# Editing a minibinder against a bacterial phosphate-binding protein

The target is a bacterial phosphate-binding protein.

Target sequence: MRYIALVLAAALLTACGGNTQPVTAGSPGTVAPGQPLQINGAGATFPNPIYSKWFSEYNKLHPDIRINYQSIGSGGGIQQVTNHTVFFGATDGPMNEEQLKAAPGIMHFPTVLGAVVPVYNIPGVTGELKFTGPVLADIYLGKIKKWNDPALAKLNSGVKLPATDITIVHRSDGSGTTYIFVDYLSKVSPQFKSDVGVSTSVKWPAGVGGKGNEGVSGLVTQTPGSIGYVELIYALQNKIPFGSVQNAASEFVKGSTDSVTKAAAGATIPSDFRVSITNATGAGAYPISSFTWILLYQDPMDKASGKAMVDFMHWALTDGQKFAPDLGYAPLPANVVMMEMAALDTLKAS

Starting binder: SDLERYAAMSEDELREEHKRVVAAVLELNKEVTEVKLRSQALERQQQQQGQQSEEHDQQQQRNARELARLQGALAVEYEKYMALRALLQ

Here is the predicted structure of the unmutated complex.
Amino acid sequence: MRYIALVLAAALLTACGGNTQPVTAGSPGTVAPGQPLQINGAGATFPNPIYSKWFSEYNKLHPDIRINYQSIGSGGGIQQVTNHTVFFGATDGPMNEEQLKAAPGIMHFPTVLGAVVPVYNIPGVTGELKFTGPVLADIYLGKIKKWNDPALAKLNSGVKLPATDITIVHRSDGSGTTYIFVDYLSKVSPQFKSDVGVSTSVKWPAGVGGKGNEGVSGLVTQTPGSIGYVELIYALQNKIPFGSVQNAASEFVKGSTDSVTKAAAGATIPSDFRVSITNATGAGAYPISSFTWILLYQDPMDKASGKAMVDFMHWALTDGQKFAPDLGYAPLPANVVMMEMAALDTLKAS
Amino acid sequence: SDLERYAAMSEDELREEHKRVVAAVLELNKEVTEVKLRSQALERQQQQQGQQSEEHDQQQQRNARELARLQGALAVEYEKYMALRALLQ
């Protein structure tokens, strides 16, 4: 919307006449010789920082290719790619069977891995808190209502937790970050699985909603007594305290590049790449870890855009992986890269 | 060597070999996944039934040998894939 207003202001300046000799190349919807190929995508907020970095770095290498991304949430991304209002989608929650039927030929391509971390704003508490899966589930079910609840106090005996009410923050939009979080909680709490389940949009028993990882980050920062969940980079960039979570090996682990890498170790990757790695069993594994995916049709509507995206993906899966740790993401395991490089070559992009 | 063989090929021959190698990598990846899933399902069945069967142990050993064979074949084909990709860029 703000882009459109700025473009319209520039269009008012060109009202000096529709008399537009060399500058006609500046009109929206017109491509002059030498203008970059524009490719539009939409989806998950979880990977937006790494995708923004990648699209910028790739444009420096290939100035004739510009990839634009709308960070609107996994639900919106799936909807737009299904309706062909963008060229590619992105999601942190794999499409289910009904969604796949609505988007024939859509393929999932993992790009990086990340962590979903519990963030909080507790007056007088700046350090790392410890959580178990059942405790996180009971918080989000509305069963644990105060920060000094005995279940939290037992995990955090060296911390003076206040009697402050917990304000639960969740997502208001269709969210792959939500999908990862509730996928984990459903594995570790039968009551959570029964009452809430697993989806990009769930019916929360309690709390307030923020839009995107950005909105949850903002609400937690602004709301004393609150807890939320965000992809790790949003906690790091906004300097929001976040906790460790007990893994399946009974270790309390903080989300990091290393602990996410350990969560991915030994995962069995199906040929369609749709996989959950939450609550992984390996030592040092962060339990709320996941891949994130770019969604591409095997038979793309536009062959030039299809080829450009295949070339971009080959770069992202190889040279582009080096940017992941700097942003708190984990690079893909070598075996996953191997599977994807070959699968990308099967797209009908020529 | 594969590099010497590829260096002697025409571009059309390299592109046909690339197609064969892509198909081989994809099929081998699929077979690796299938064996891993079979082993996981067998472990789950054992845990549910209190498995004490020599049949279970023998099947897991067969799966382990097959997995090792497939992973070896996959490594060979993927080296070819990367070499061909470099030559065809």

Every structure and outcome here is a prediction drawn from a modeled interface, not a measurement.

## 1. Four edits on helix 3

Problem: What does L74→F + Y78→M + Y81→R + R85→Y do to the starting binder?

Solution: It is predicted to destabilize the complex greatly. Originally, binder L74 and Y78 rest against target M338, binder Y81 hydrogen-bonds to target D345 and the M341 backbone, and binder R85 hydrogen-bonds to target H314. The variant cannot be placed reliably, and no single edit can be blamed. The starting design stays.

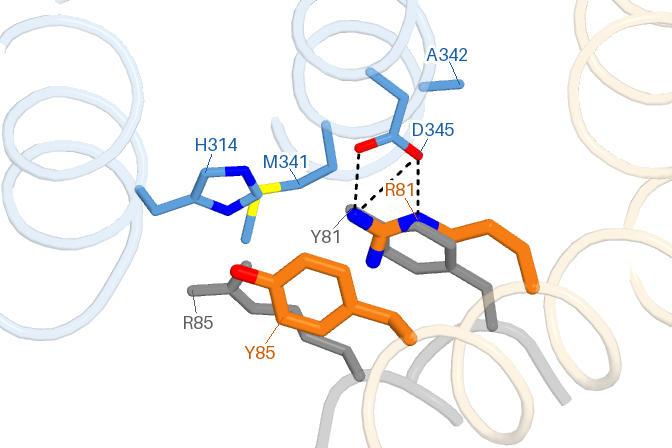
Y81→R + R85→Y near target H314, M341, A342 and D345, with old side chains gray, new ones orange and target residues blue. Each close-up shows one of several predicted models, with close polar atoms joined by dashes; the text counts only contacts that most of the models share.

## 2. Alanine and glutamate on helix 2

Problem: How does T33→A + Q40→E fare?

Solution: The pair is expected to help, and both edits carry forward. Binder T33 gives up a hydrogen bond to the backbone of target I269, leaving alanine to graze that loop, while binder E40 keeps glutamine's hydrogen bond to target T268. Binder V22 and L74 also lose some packing, so the contacts do not explain the gain.

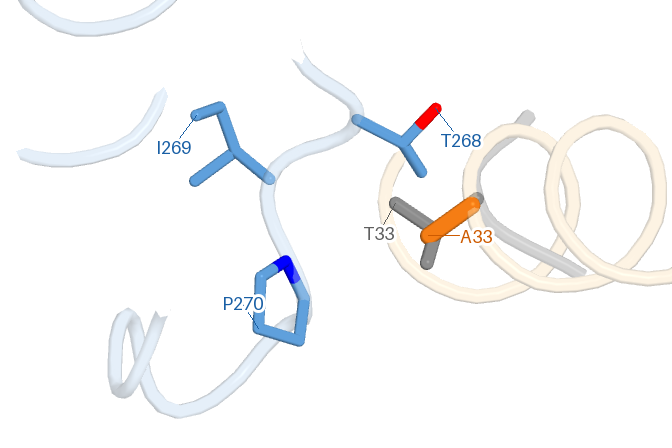
T33→A beside target T268, I269 and P270.

## 3. Two basic residues

Problem: What follows from K30→T + R85→Y?

Solution: The variant is computed to be unfavorable against the best design so far and is dropped. Binder position 30 only brushes target S271 either way. Tyrosine at 85 still lies against target H314 and M341 but lacks arginine's hydrogen bond to the histidine. That loss may outweigh new packing between binder V22 and target A342.

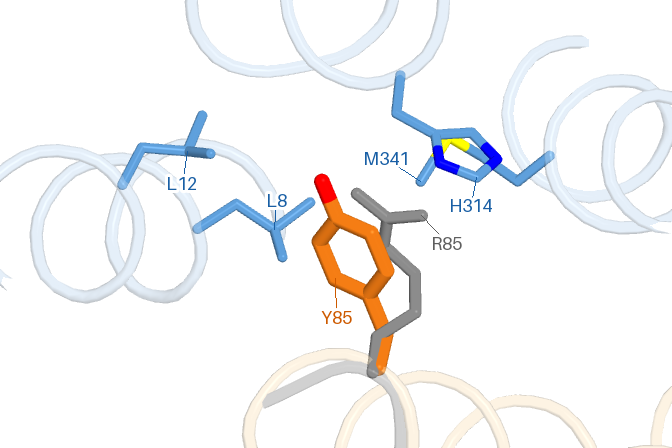
R85→Y near target L8, L12, H314 and M341, with the old binder laid onto the new pose.

## 4. Proline, leucine and arginine

Problem: Does L26→P + K36→L + Y81→R help or hurt?

Solution: It is expected to hurt badly and is set aside. Beforehand, binder L26 covers target A342 and A343, and binder K36 leans on target T268. No dependable pose emerges afterward. Proline may distort helix 2, and flexible arginine may be a poor substitute for the ring of binder Y81.

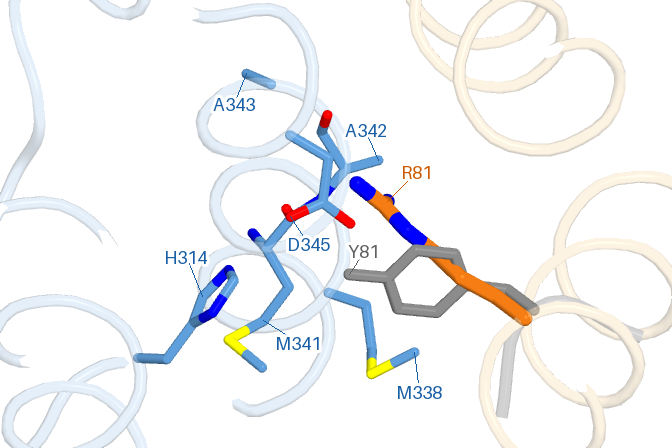
Y81→R overlaid on the earlier pose, with target H314, M338, M341, A342, A343 and D345.

## 5. The end of helix 3

Problem: What is the effect of Y81→I + R85→Y?

Solution: A large destabilization is predicted, so neither edit stays. The model cannot settle where this variant sits. Isoleucine has no hydroxyl to reproduce the hydrogen bonds from binder Y81 to target M341 and D345, which may be why it fares worse than variant 3, also carrying R85→Y.

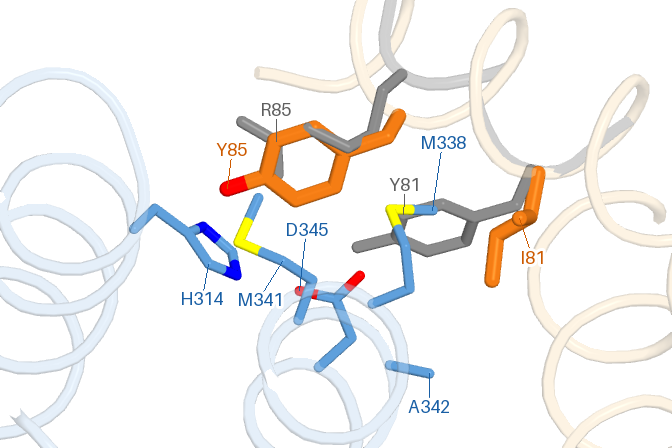
Y81→I + R85→Y overlaid on the earlier pose, with target H314, M338, M341, A342 and D345.

## 6. A branch and two charges

Problem: Where does A33→I + Y78→R + R85→E lead?

Solution: The set is computed to be highly unfavorable and is discarded. Its placement is uncertain, so explanations are tentative. Isoleucine could crowd the target loop that binder A33 skims, arginine puts a charge where binder Y78 meets nonpolar target M338, and glutamate reverses the charge beside target H314.

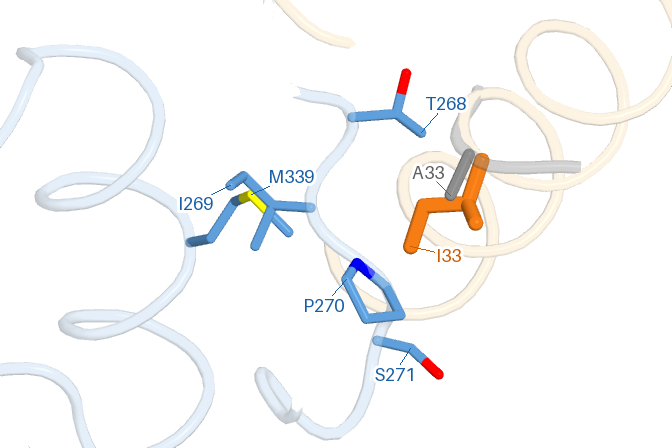
A33→I overlaid on the earlier pose, with target T268, I269, P270, S271 and M339.

## 7. Two helices and a loop

Problem: How does the complex respond to L37→F + Q52→P + A73→L?

Solution: These edits are predicted to stabilize it, and all join the best design so far. Binder L37 packs against target T268 alone, whereas phenylalanine also reaches target P270. Aromatic rings often pair well with proline, making this a plausible source of the gain. Binder P52 and L73 make no lasting target contact, though they could contribute through the fold.

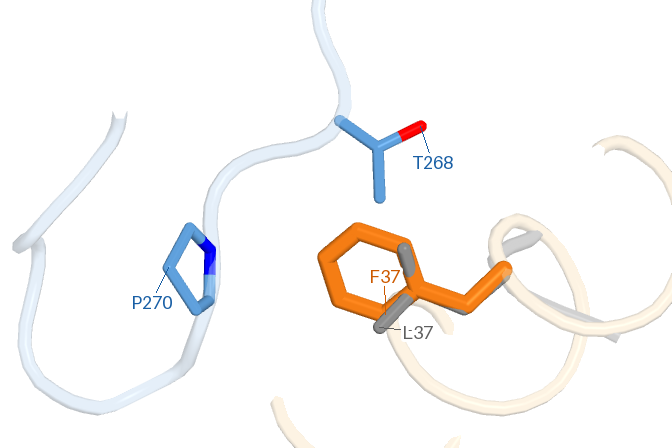
L37→F beside target T268 and P270.

## 8. Facing the target loop

Problem: What happens with F37→M + E40→L?

Solution: The pair is expected to hurt considerably and is not kept. Binder M37 still touches target T268 but loses P270. Binder L40 cannot form glutamate's hydrogen bond and hardly reaches target T268. Both losses probably loosen the hold on this loop, though their shares are unknown.

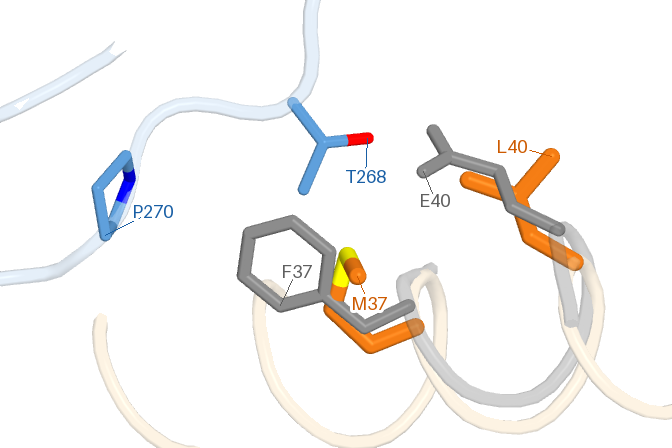
F37→M + E40→L beside target T268 and P270.

## 9. Along helix 2

Problem: What comes of H18→V + L26→M + K36→R + F37→W?

Solution: The combination is predicted to destabilize the complex severely, and none of it carries forward. Valine cannot replace the hydrogen bond from binder H18 to target D345. The other edits put longer or larger side chains at existing contacts and may crowd them, but there is no trustworthy pose to confirm this.

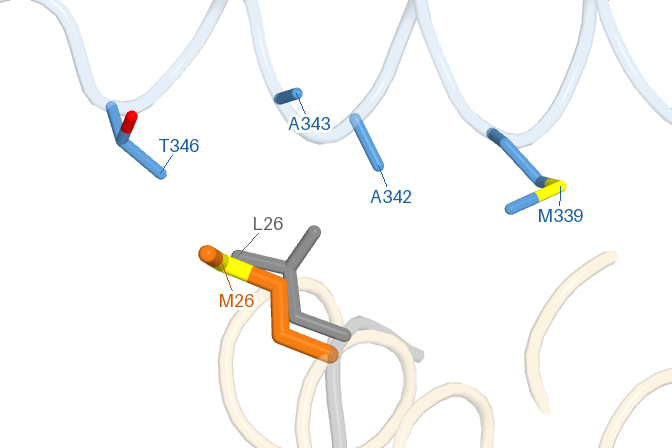
L26→M overlaid on the earlier pose, with target M339, A342, A343 and T346.

## 10. Three packing positions

Problem: How does V25→I + K36→Q + Y78→N compare with the best design so far?

Solution: It is computed to be unfavorable and is left behind. The three binder positions keep their respective target partners, A342, T268 and M338. However, binder Y81 loses its packing against target A342, perhaps because the bulkier I25 competes for space around that alanine.

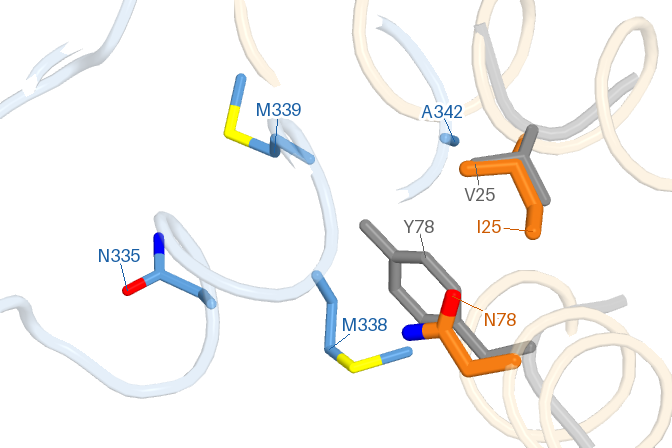
Y78→N + V25→I near target N335, M338, M339 and A342.

## 11. Isoleucine and glutamine

Problem: What does V25→I + K36→Q do with binder Y78 left in place?

Solution: It is expected to hurt greatly and is also dropped. Both edited residues keep their partners, and binder Y81 again loses target A342. The pair therefore suffices for a predicted penalty, which Y78→N appears to soften in variant 10. The contacts do not show why.

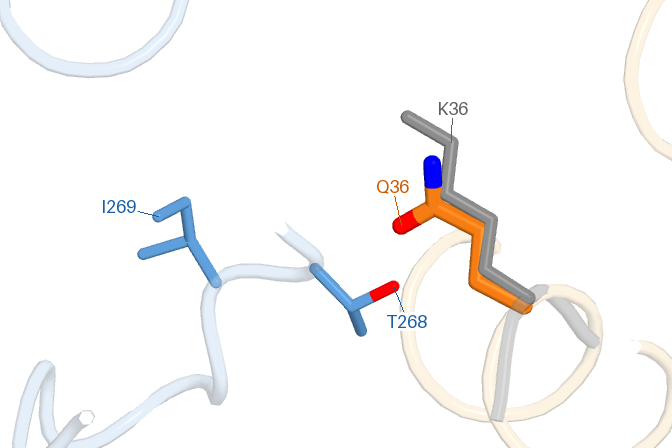
K36→Q beside target T268 and I269.

## 12. Across the interface

Problem: What results from V22→I + F37→Y + E40→Q + R85→Q?

Solution: The computed result is strongly unfavorable, so the best design so far stands. In that design, binder V22 lightly touches the target helix, F37 and E40 hold the target loop, and R85 rests on target M341. The variant has no reliable pose, and these mostly modest substitutions offer no obvious culprit.

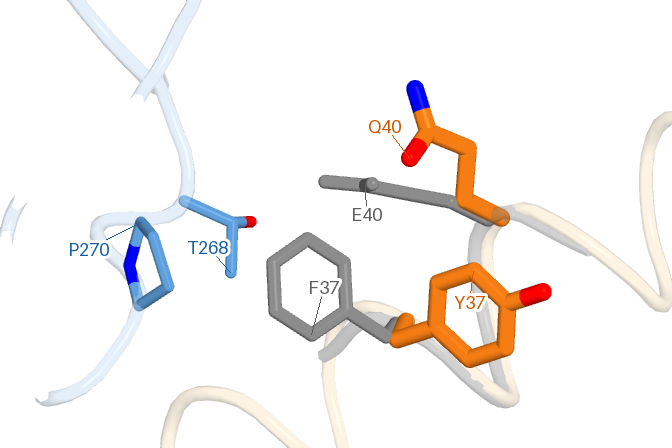
F37→Y + E40→Q overlaid on the earlier pose, with target T268 and P270.

## 13. Rearranging the aromatics

Problem: Which way does F37→L + E40→Y + Y81→W move the prediction?

Solution: The edits are predicted to destabilize the complex sharply and are discarded. The new contacts are uncertain. Leucine at binder position 37 previously lacked packing against target P270, tyrosine may be too bulky to mimic binder E40, and tryptophan lacks the hydroxyl of binder Y81. Both ends of the interface may suffer.

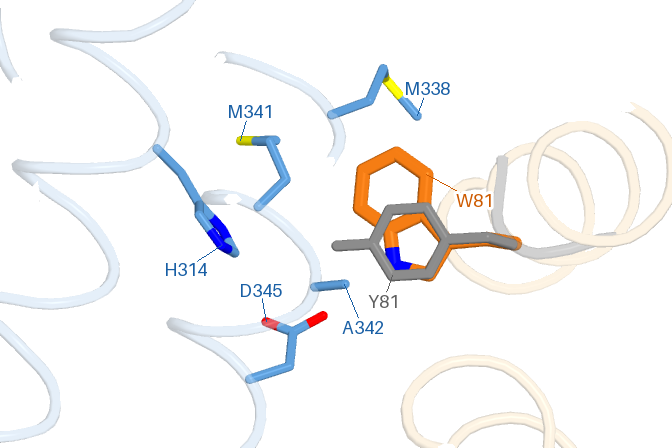
Y81→W overlaid on the earlier pose, with target H314, M338, M341, A342 and D345.

## 14. Serine, lysine and two rings

Problem: How does N29→S + F37→Y + Q47→K + Y78→W turn out?

Solution: It is computed to be favorable and becomes the best design so far. Binder W78 spans target M338 and M341, where tyrosine covered only M338; its broad ring plausibly suits these flexible, nonpolar methionines. Binder V22 and L74 gain packing against target A342 and M338 respectively, while binder Y81 and M82 lose some.

Binder S29 keeps target M339, and binder K47 has no steady target partner. Binder Y37 retains target T268 but loses P270, so that proline contact appears dispensable here. No edit can take sole credit.

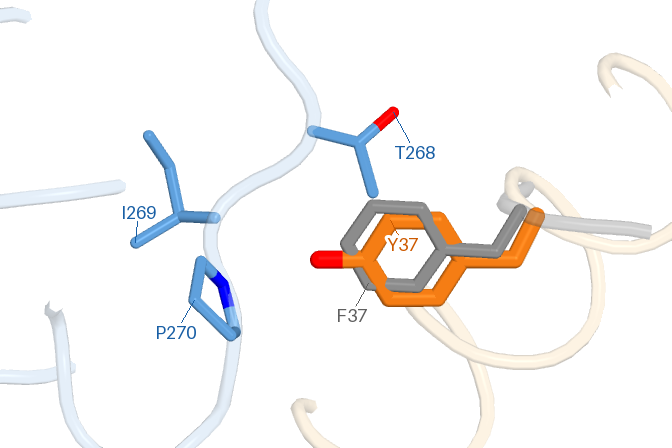
F37→Y beside target T268, I269 and P270.

## 15. Valine and histidine

Problem: What does L26→V + Y81→H bring?

Solution: It is expected to hurt substantially, and neither edit is adopted. No convincing bound arrangement emerges. Both replacements are shorter, so valine may fall short of target A342 and A343, while histidine may miss tyrosine's hydrogen bonds to target M341 and D345.

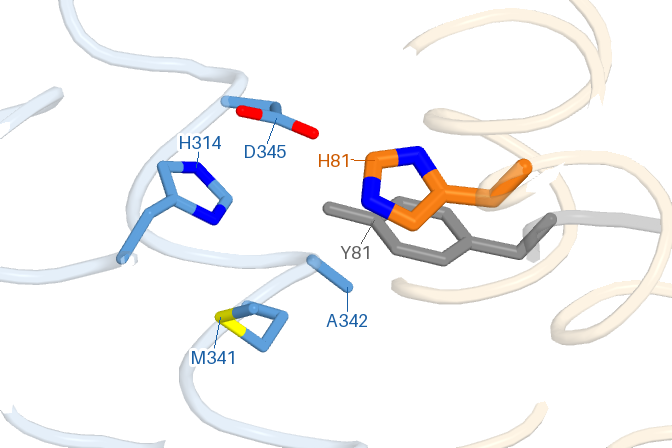
Y81→H near target H314, M341, A342 and D345.

## What this target wants

The best design overall is variant 14, predicted to form a far more stable complex than the start. It carries N29→S + T33→A + L37→Y + Q40→E + Q47→K + Q52→P + A73→L + Y78→W.

Final binder: SDLERYAAMSEDELREEHKRVVAAVLELSKEVAEVKYRSEALERQQKQQGQPSEEHDQQQQRNARELARLQGLLAVEWEKYMALRALLQ

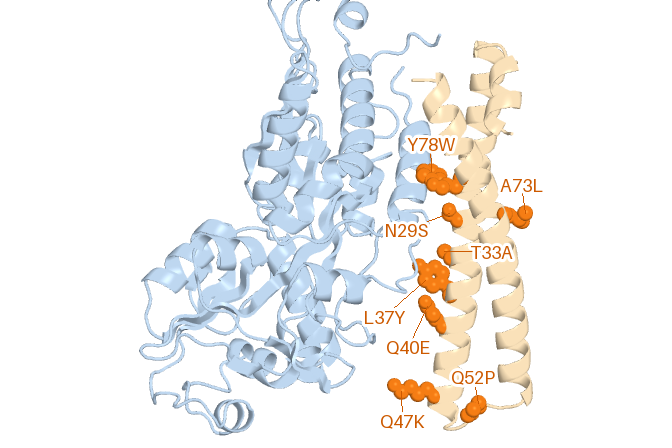
The final complex, with the target pale blue, the binder pale orange and side chains that differ from the start as orange spheres.

The predictions favor nonpolar packing along the target helix from M338 to A343, supplied by binder V22, V25, L26, L74 and a broad aromatic such as W78. Beside that patch, binder H18 and Y81 hydrogen-bond to target D345, and binder R85 lays its long side chain against target M341. At target T268, the favored designs offer K36, phenylalanine or tyrosine at 37, and a hydrogen-bonding partner such as E40.

The predictions argue against proline within helix 2, leucine at 40, and V25→I together with K36→Q. Every variant replacing binder L26, Y81 or R85 also fares worse. Because those edits always come with others, they suggest residues to preserve without proving any one essential.